The target is RecQ-mediated genome instability protein 2 (RMI2), a subunit of the Bloom helicase complex.

Target sequence: MAAPTDSLSVSGPTAVRLPRSPPIKVLAEQLRRDAEGGPGSWRLSRAAVGREPLELRAVWMQGTVVEAGGGVARLRDPSGSFSVRGLERVPRGRPCLVPGKYVMVMGVIQACSPEPCLQAVKMTDLSDNPLHESLWELEVEDLHRHIYSLDDVGTGD

Starting 80-residue minibinder: MELFVIQVVRMIKYLLEDWLKEGTLEETLEVVRFLGEEYISKYKKYYPDFDKNKKEILKQIKETVGVSDEVLEEFKKIIN

Folding the sequences together gives this model.
């Protein structure tokens, strides 16, 4: 069993590991439909927004809890469902994992199809502000269209 | 406020919150330096208007994330 090579472990509540790159915001269907590869080498095709493929390591996903138990949860975002594992290792089980709660998950991709699955690094309850949910799909689209660019030299390449 | 500023500040807030609540100052500063080396440097390349928004990012780190003066000074070093 290999530990993530691009992370920092520090003393504190439950040796939290931080990815060396900012987590990439994605929708479930982007992973299910457009991601290829395997652990440590996932790559997201982005032909729909006219961008070169993006290497994925850690992701930031958001969704409504559909079911939860035993350190695993299934979530749903506007595009589809994904699962999250390893929640017993996330500090203090911070989010209330009750069906209907809206949460953020930062995690490492374990699988992309037939249903995306993450190993959790962090989870946070976002239910206190409904704008988190209502803006999510547009936020992800905007980031992939305008921010997540490998090159800032324009449209060639 | 630009969407990018919101994204950076939320990233900082949720990544740091466990250290701000339960970590030592030195542990927290280590994470801030990591963010400077690995995340902020990439955001500066990734978002061409980053430098135009440095003041607002620092304001939001102080006000929205709620860091101590010592942690804020470290953020000033990595953002400026």
């Amino acid at each position: 069993m290999a530990a993530p090579t691009d992370s920092l472990s520090v003393s504190g509540p439950t040796a939290v590991r931080l990815p060396r790159s900012p987590p990439i915001k994605v929708l479930a269907e982007q992973l299910r439909r457009d991601a290829e590869g395997g652990p440590g080498s996932w790559r997201l095709s982005r032909a729909a927004v006219g961008r070169e493929p993006l290497e994925l390591r850690a992701v930031w996903m958001q969704g409504t809890v559909v079911e939860a138990g035993g350190g695993v949860a299934r979530l749903r975002d506007p595009s589809g469902s994904f699962s999250v594992r390893g929640l017993e290792r996330v500090p203090r089980g911070r989010p209330c994992l009750v069906p209907g709660k809206y949460v953020m998950v930062m995690g490492v991709i374990q699988a992309c199809s037939p249903e995306p699955c993450l190993q959790a690094v962090k989870m946070t309850d976002l239910s206190d502000n409904p704008l988190h949910e209502s803006l999510w799909e547009l936020e992800v689209e905007d980031l992939h269209r305008h921010i997540y660019s490998l090159d800032d030299v324009g449209t060639g390449d | 406020m630009e969407l990018f500023v919101i994204q950076v500040v939320r990233m900082i807030k949720y990544l740091l919150e466990d250290w701000l609540k339960e970590g030592t100052l030195e542990e927290t500063l280590e994470v801030v330096r990591f963010l400077g080396e690995e995340y902020i440097s990439k955001y500066k390349k990734y978002y061409p208007d980053f430098d135009k928004n440095k003041k607002e990012i620092l304001k939001q780190i102080k006000e929205t994330v709620g860091v101590s003066d010592e942690v804020l000074e470290e953020f000033k070093k990595i953002i400026n």

The site on RMI2 spans a strand surface around Trp60 and Lys122, a helical stretch from Leu131 to Ile147, and loops that include Pro19, Pro22 and Pro23. All structures here are modeled, so every effect on binding is a prediction rather than a measurement. Each mutant is compared with its parent, the best design so far.

The first mutant, E38R, changes a helix 2 glutamate that grazes target Arg20 and Pro22. It shows essentially unchanged predicted binding and is not kept. The arginine sits near the like charge of target Arg20, a cost that new hydrogen bonds elsewhere may offset.

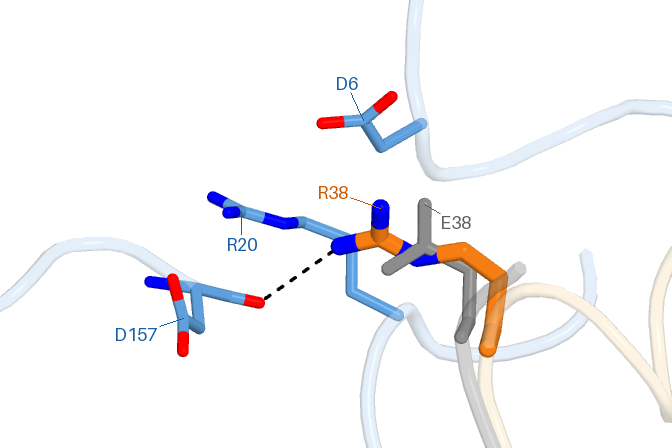
E38R near target Arg20, with the old side chain gray, the new one orange and target residues blue. Each close-up shows one of several predicted models, with close polar atoms joined by dashes; the text counts only contacts that most of the models share.

R10K/E17L alters helix 1. Binder Arg10 contacts target Gln62 and His132 and forms a salt bridge with Glu139, while binder Glu17 pairs with target Lys122. This sequence is predicted to bind more tightly and becomes the parent. The lysine keeps the arginine's partners and adds packing against target Trp60 and Glu139; the leucine only brushes target Thr124. The shorter cation may fit better, but this mutant cannot separate the two mutations.

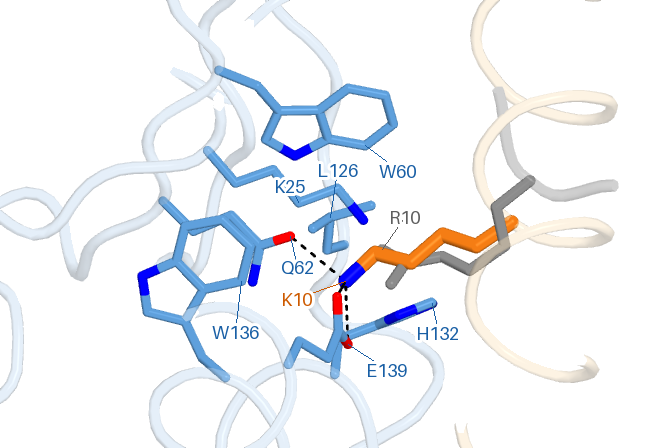
R10K among target Trp60, Gln62, His132 and Glu139.

I6Y replaces a helix 1 isoleucine resting on target Leu135. It is predicted to outperform the parent by a wide margin and is carried forward. The tyrosine retains that contact while packing against and hydrogen-bonding to target His132. A ring with a polar tip probably suits this partly greasy, partly polar patch.

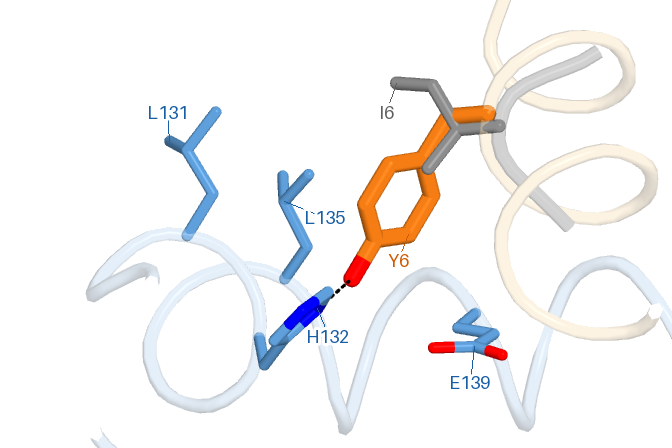
I6Y beside target His132 and Leu135.

M11Y changes a helix 1 methionine in faint contact with target Trp60. The mutation weakens the modeled interaction and is dropped. The tyrosine packs against target Pro22 and Trp60, but binder Tyr39 loses its hydrogen bond to the target Pro19 backbone. The added bulk may unsettle neighboring contacts.

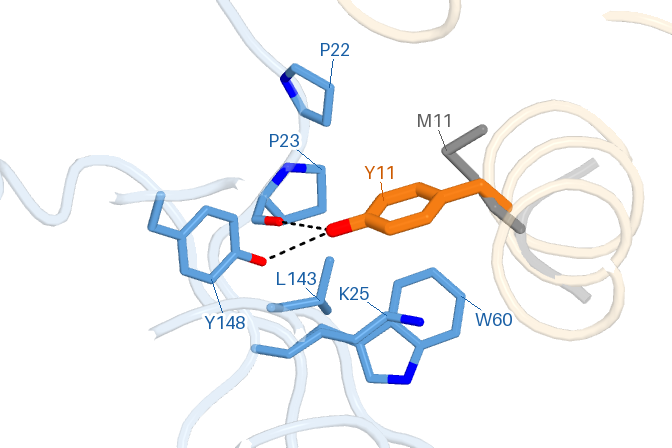
M11Y near target Pro22 and Trp60.

Y14F removes the hydroxyl from a helix 1 tyrosine that lies against target Thr124, Leu126 and His132 and hydrogen-bonds to Asp128 and His132. According to the model, binding decreases, so the parent stays. The phenylalanine packs against target Trp60, Met104, Thr124 and Leu126, which apparently does not make up for the lost polar contacts in this parent.

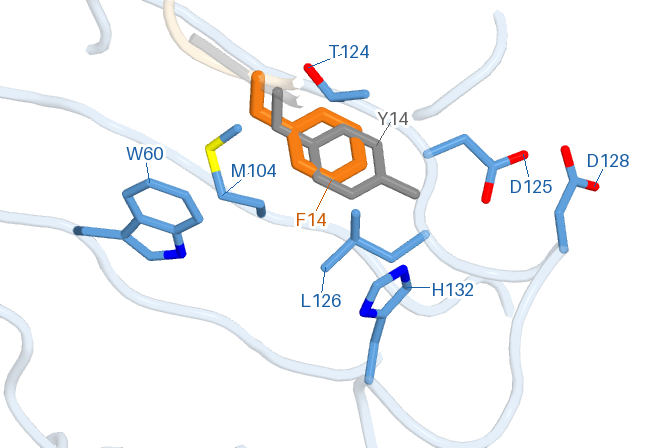
Y14F among target Trp60, Asp128 and His132.

W19Y swaps a helix 1 tryptophan that leans on target Pro13 and Leu18. The mutant shows reduced predicted binding and is set aside. The tyrosine instead hydrogen-bonds to the backbone of target Ala15 and Arg17. Such bonds compete with water and may be worth less than the larger ring's packing.

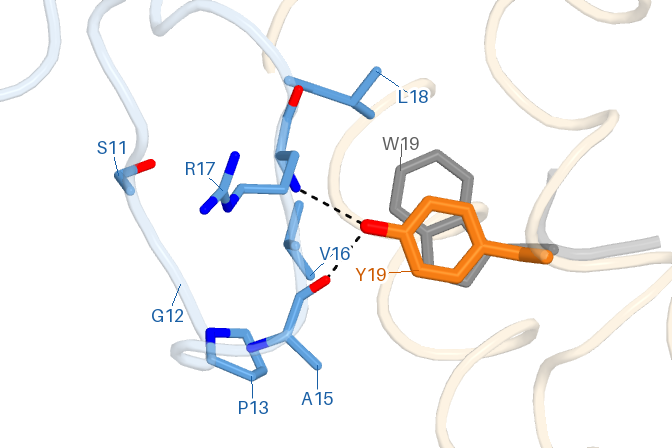
W19Y beside target Pro13, Ala15, Arg17 and Leu18.

K10H/W19R/Y46L replaces the lysine paired with target Glu139, the same tryptophan, and a helix 2 tyrosine lying on target Ile147 and Leu150. This sequence is expected to bind far more loosely and is discarded. The model finds no reliable placement for the binder, so contacts cannot explain the loss or assign it to one mutation.

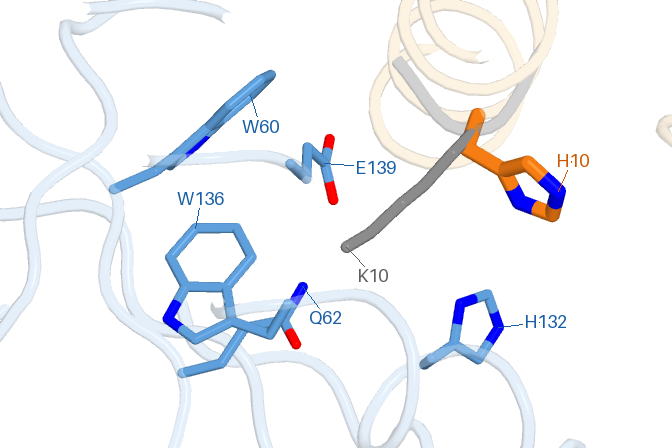
K10H with target Trp60, Gln62 and Glu139.

Y46G strips away the ring that lies on target Ile147 and Leu150. In the prediction it outperforms the parent, which it replaces. The glycine only skims those residues and target His146, and the contacts do not explain the gain.

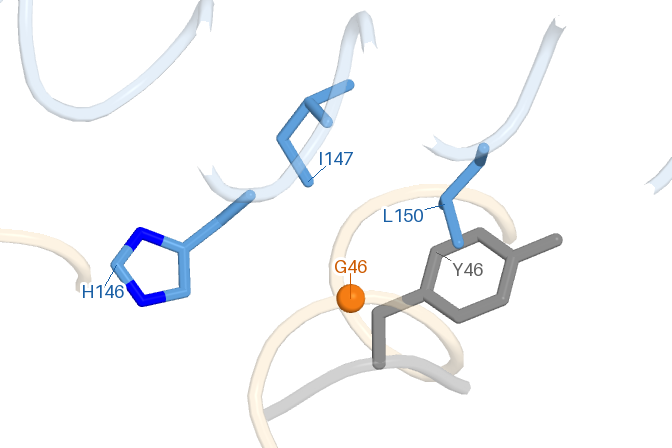
Y46G near target His146, Ile147 and Leu150.

Y14F is now made in the Gly46 parent, where the tyrosine hydrogen-bonds to target His132 but not Asp128. The mutation leaves the predicted interaction about the same and is not kept. The phenylalanine preserves packing with target Thr124, Leu126 and His132, suggesting that the hydroxyl's value depends on its surroundings.

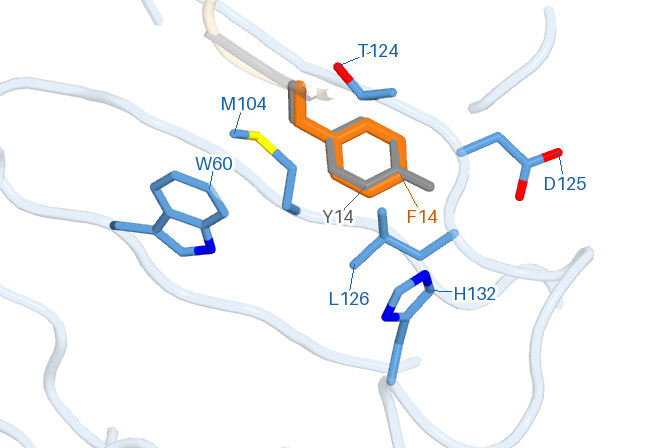
Y14F beside target Thr124, Leu126 and His132.

L17E restores the starting glutamate in place of a leucine that grazes target Thr124. According to the model, binding is essentially unaffected, and the leucine stays. The glutamate forms a salt bridge with target Lys122 and a hydrogen bond with Thr124, perhaps only repaying the cost of shedding water.

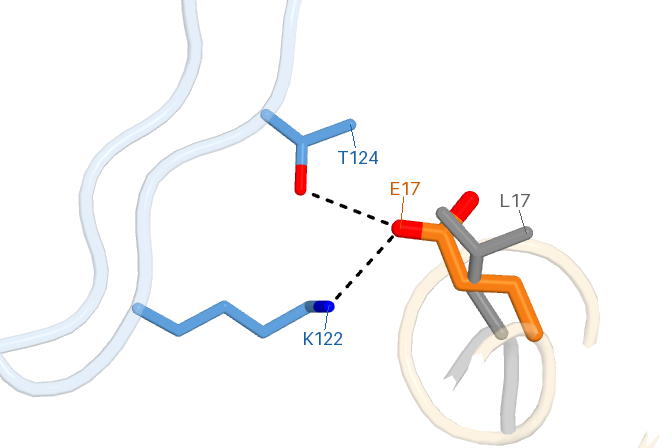
L17E with target Lys122 and Thr124.

Y14F/D18P/F34Y changes the tyrosine lying on target Thr124, Leu126 and His132, a helix 1 aspartate paired with target Arg92 and Lys122, and a helix 2 phenylalanine on target Leu18. The mutant shows greatly reduced predicted binding and is dropped. Both salt bridges vanish and binder Phe14 leaves target Leu126 and His132, although binder Tyr34 adds a hydrogen bond to the target Leu18 backbone. Proline may distort the helix, but its effect is not isolated.

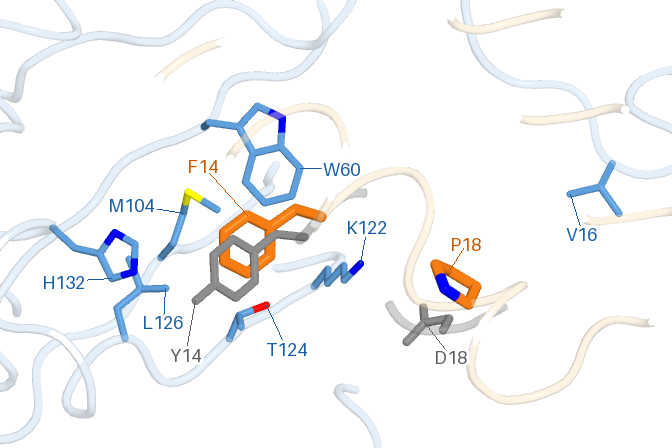
Y14F and D18P near target Met104, Lys122 and Thr124.

E30R reverses a helix 2 charge that has no lasting contact with the target. This sequence is predicted to bind about as tightly as the parent, which stays. The arginine finds no steady partner either, probably because it faces solvent.

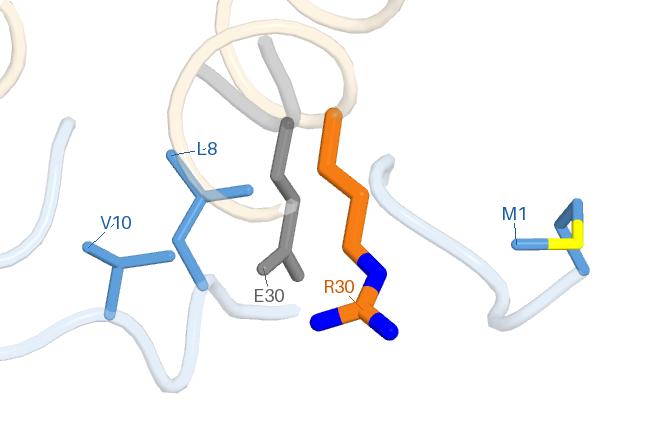
E30R with target Leu8 and Val10.

K10R returns arginine to the position where lysine engages target Gln62, His132 and Glu139. It is predicted to underperform the parent and is rejected. The arginine keeps those partners, but the binder shifts and its Tyr14 loses contact with target Leu126 and His132. The larger head group may be harder to accommodate. Together with the neutral L17E, this points to lysine as the source of the R10K/E17L gain.

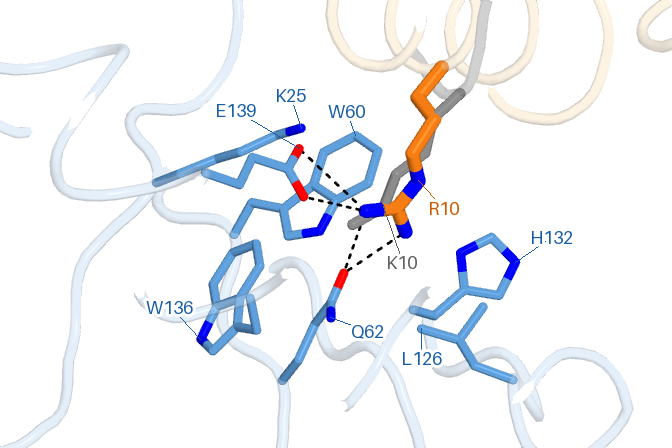
K10R among target Gln62, Leu126, His132 and Glu139.

Q7S/E38N/K42L changes a helix 1 glutamine touching target Glu139 and Leu143, plus two helix 2 residues: a glutamate now paired with target Arg20 and a lysine on target Pro22. The combination strengthens the modeled interaction and becomes the parent. The serine hydrogen-bonds to target Glu139, the asparagine gives up the salt bridge, and the leucine nestles among target Pro22, Ile147, Leu150 and Val153. Filling that hydrophobic patch is a plausible reason, though no mutation is tested alone.

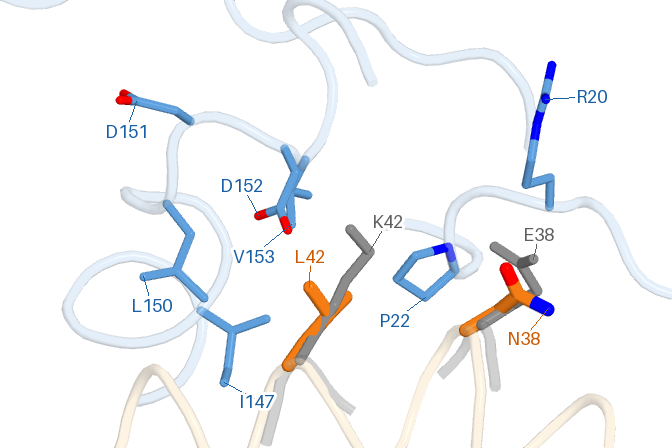
K42L and E38N near target Arg20, Pro22, Ile147, Leu150 and Val153.

D18Q neutralizes the aspartate that bridges target Arg92 and Lys122. According to the model, binding is about the same, and the aspartate stays. The glutamine merely brushes target Lys122, so these salt bridges appear dispensable, and their loss alone is unlikely to explain the Y14F/D18P/F34Y result.

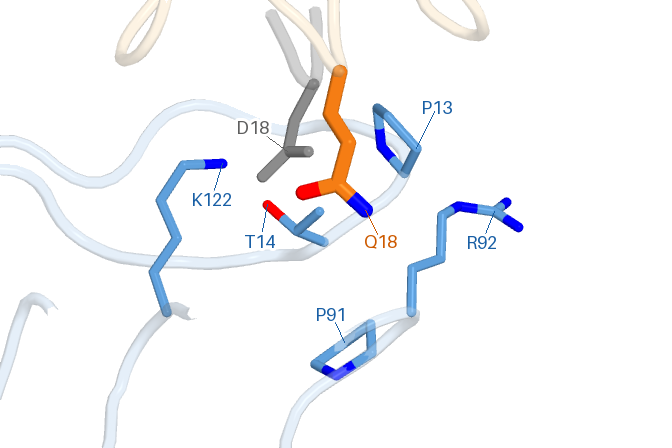
D18Q beside target Arg92 and Lys122.

Y14M/E27Y/Y43E replaces the tyrosine on target Trp60, Thr124 and Leu126, a helix 2 glutamate with no steady partner, and a helix 2 tyrosine on target Leu143 and Ile147. The mutant shows sharply reduced predicted binding and is discarded. The methionine keeps the packing but lacks the hydrogen bond to target His132, binder Tyr27 hardly reaches target Leu18, and binder Glu43 loses contact as the binder shifts. Trading a ring for a charge beside a hydrophobic patch may contribute, but the effects cannot be separated.

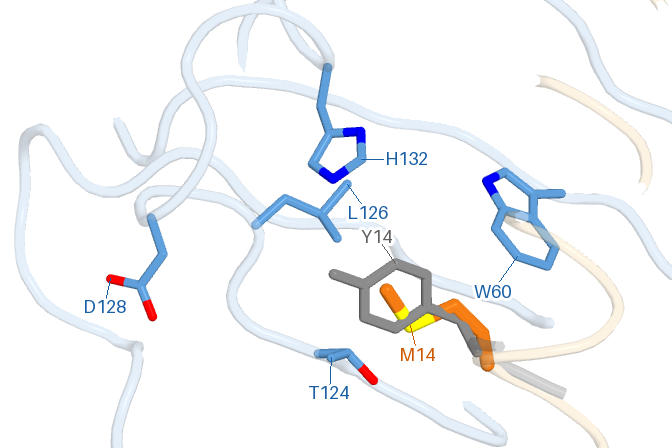
Y14M among target Trp60, Thr124, Leu126 and His132.

The best design overall carries I6Y/Q7S/R10K/E17L/E38N/K42L/Y46G. Its interface is modeled with confidence, and it is predicted to bind far better than the start.

Final sequence: MELFVYSVVKMIKYLLLDWLKEGTLEETLEVVRFLGENYISLYKKGYPDFDKNKKEILKQIKETVGVSDEVLEEFKKIIN

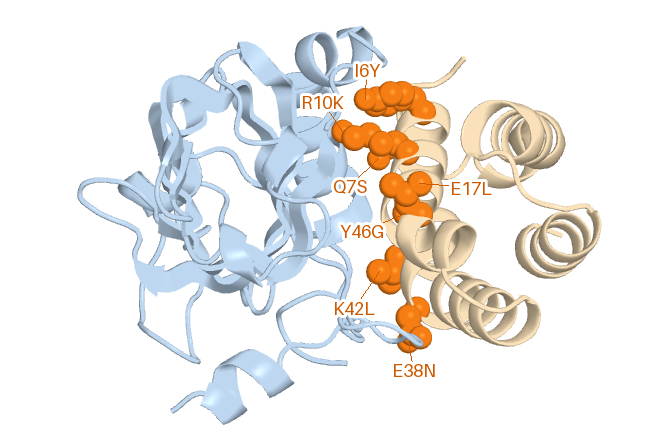
The final complex, with the target pale blue, the binder pale orange and side chains that differ from the start as orange spheres.

On binder helix 1, the predictions favor tyrosine at position 6 against target His132 and Leu135, lysine over arginine at 10 beside target Glu139, an aromatic ring at 14 (most safely tyrosine), and tryptophan at 19 against the loop around target Pro13. On helix 2, the favored design covers the target's proline-rich loop and Ile147 patch with binder Phe34, Tyr39, Leu42 and Tyr43, though their individual contributions are untested, and glycine is preferred to tyrosine at 46.

Single charge changes at binder positions 17, 18, 30 and 38 make little predicted difference. The predictions argue against tyrosine at 11 or 19 and, from combined mutants only, suggest caution with proline at 18 or an acidic residue at 43.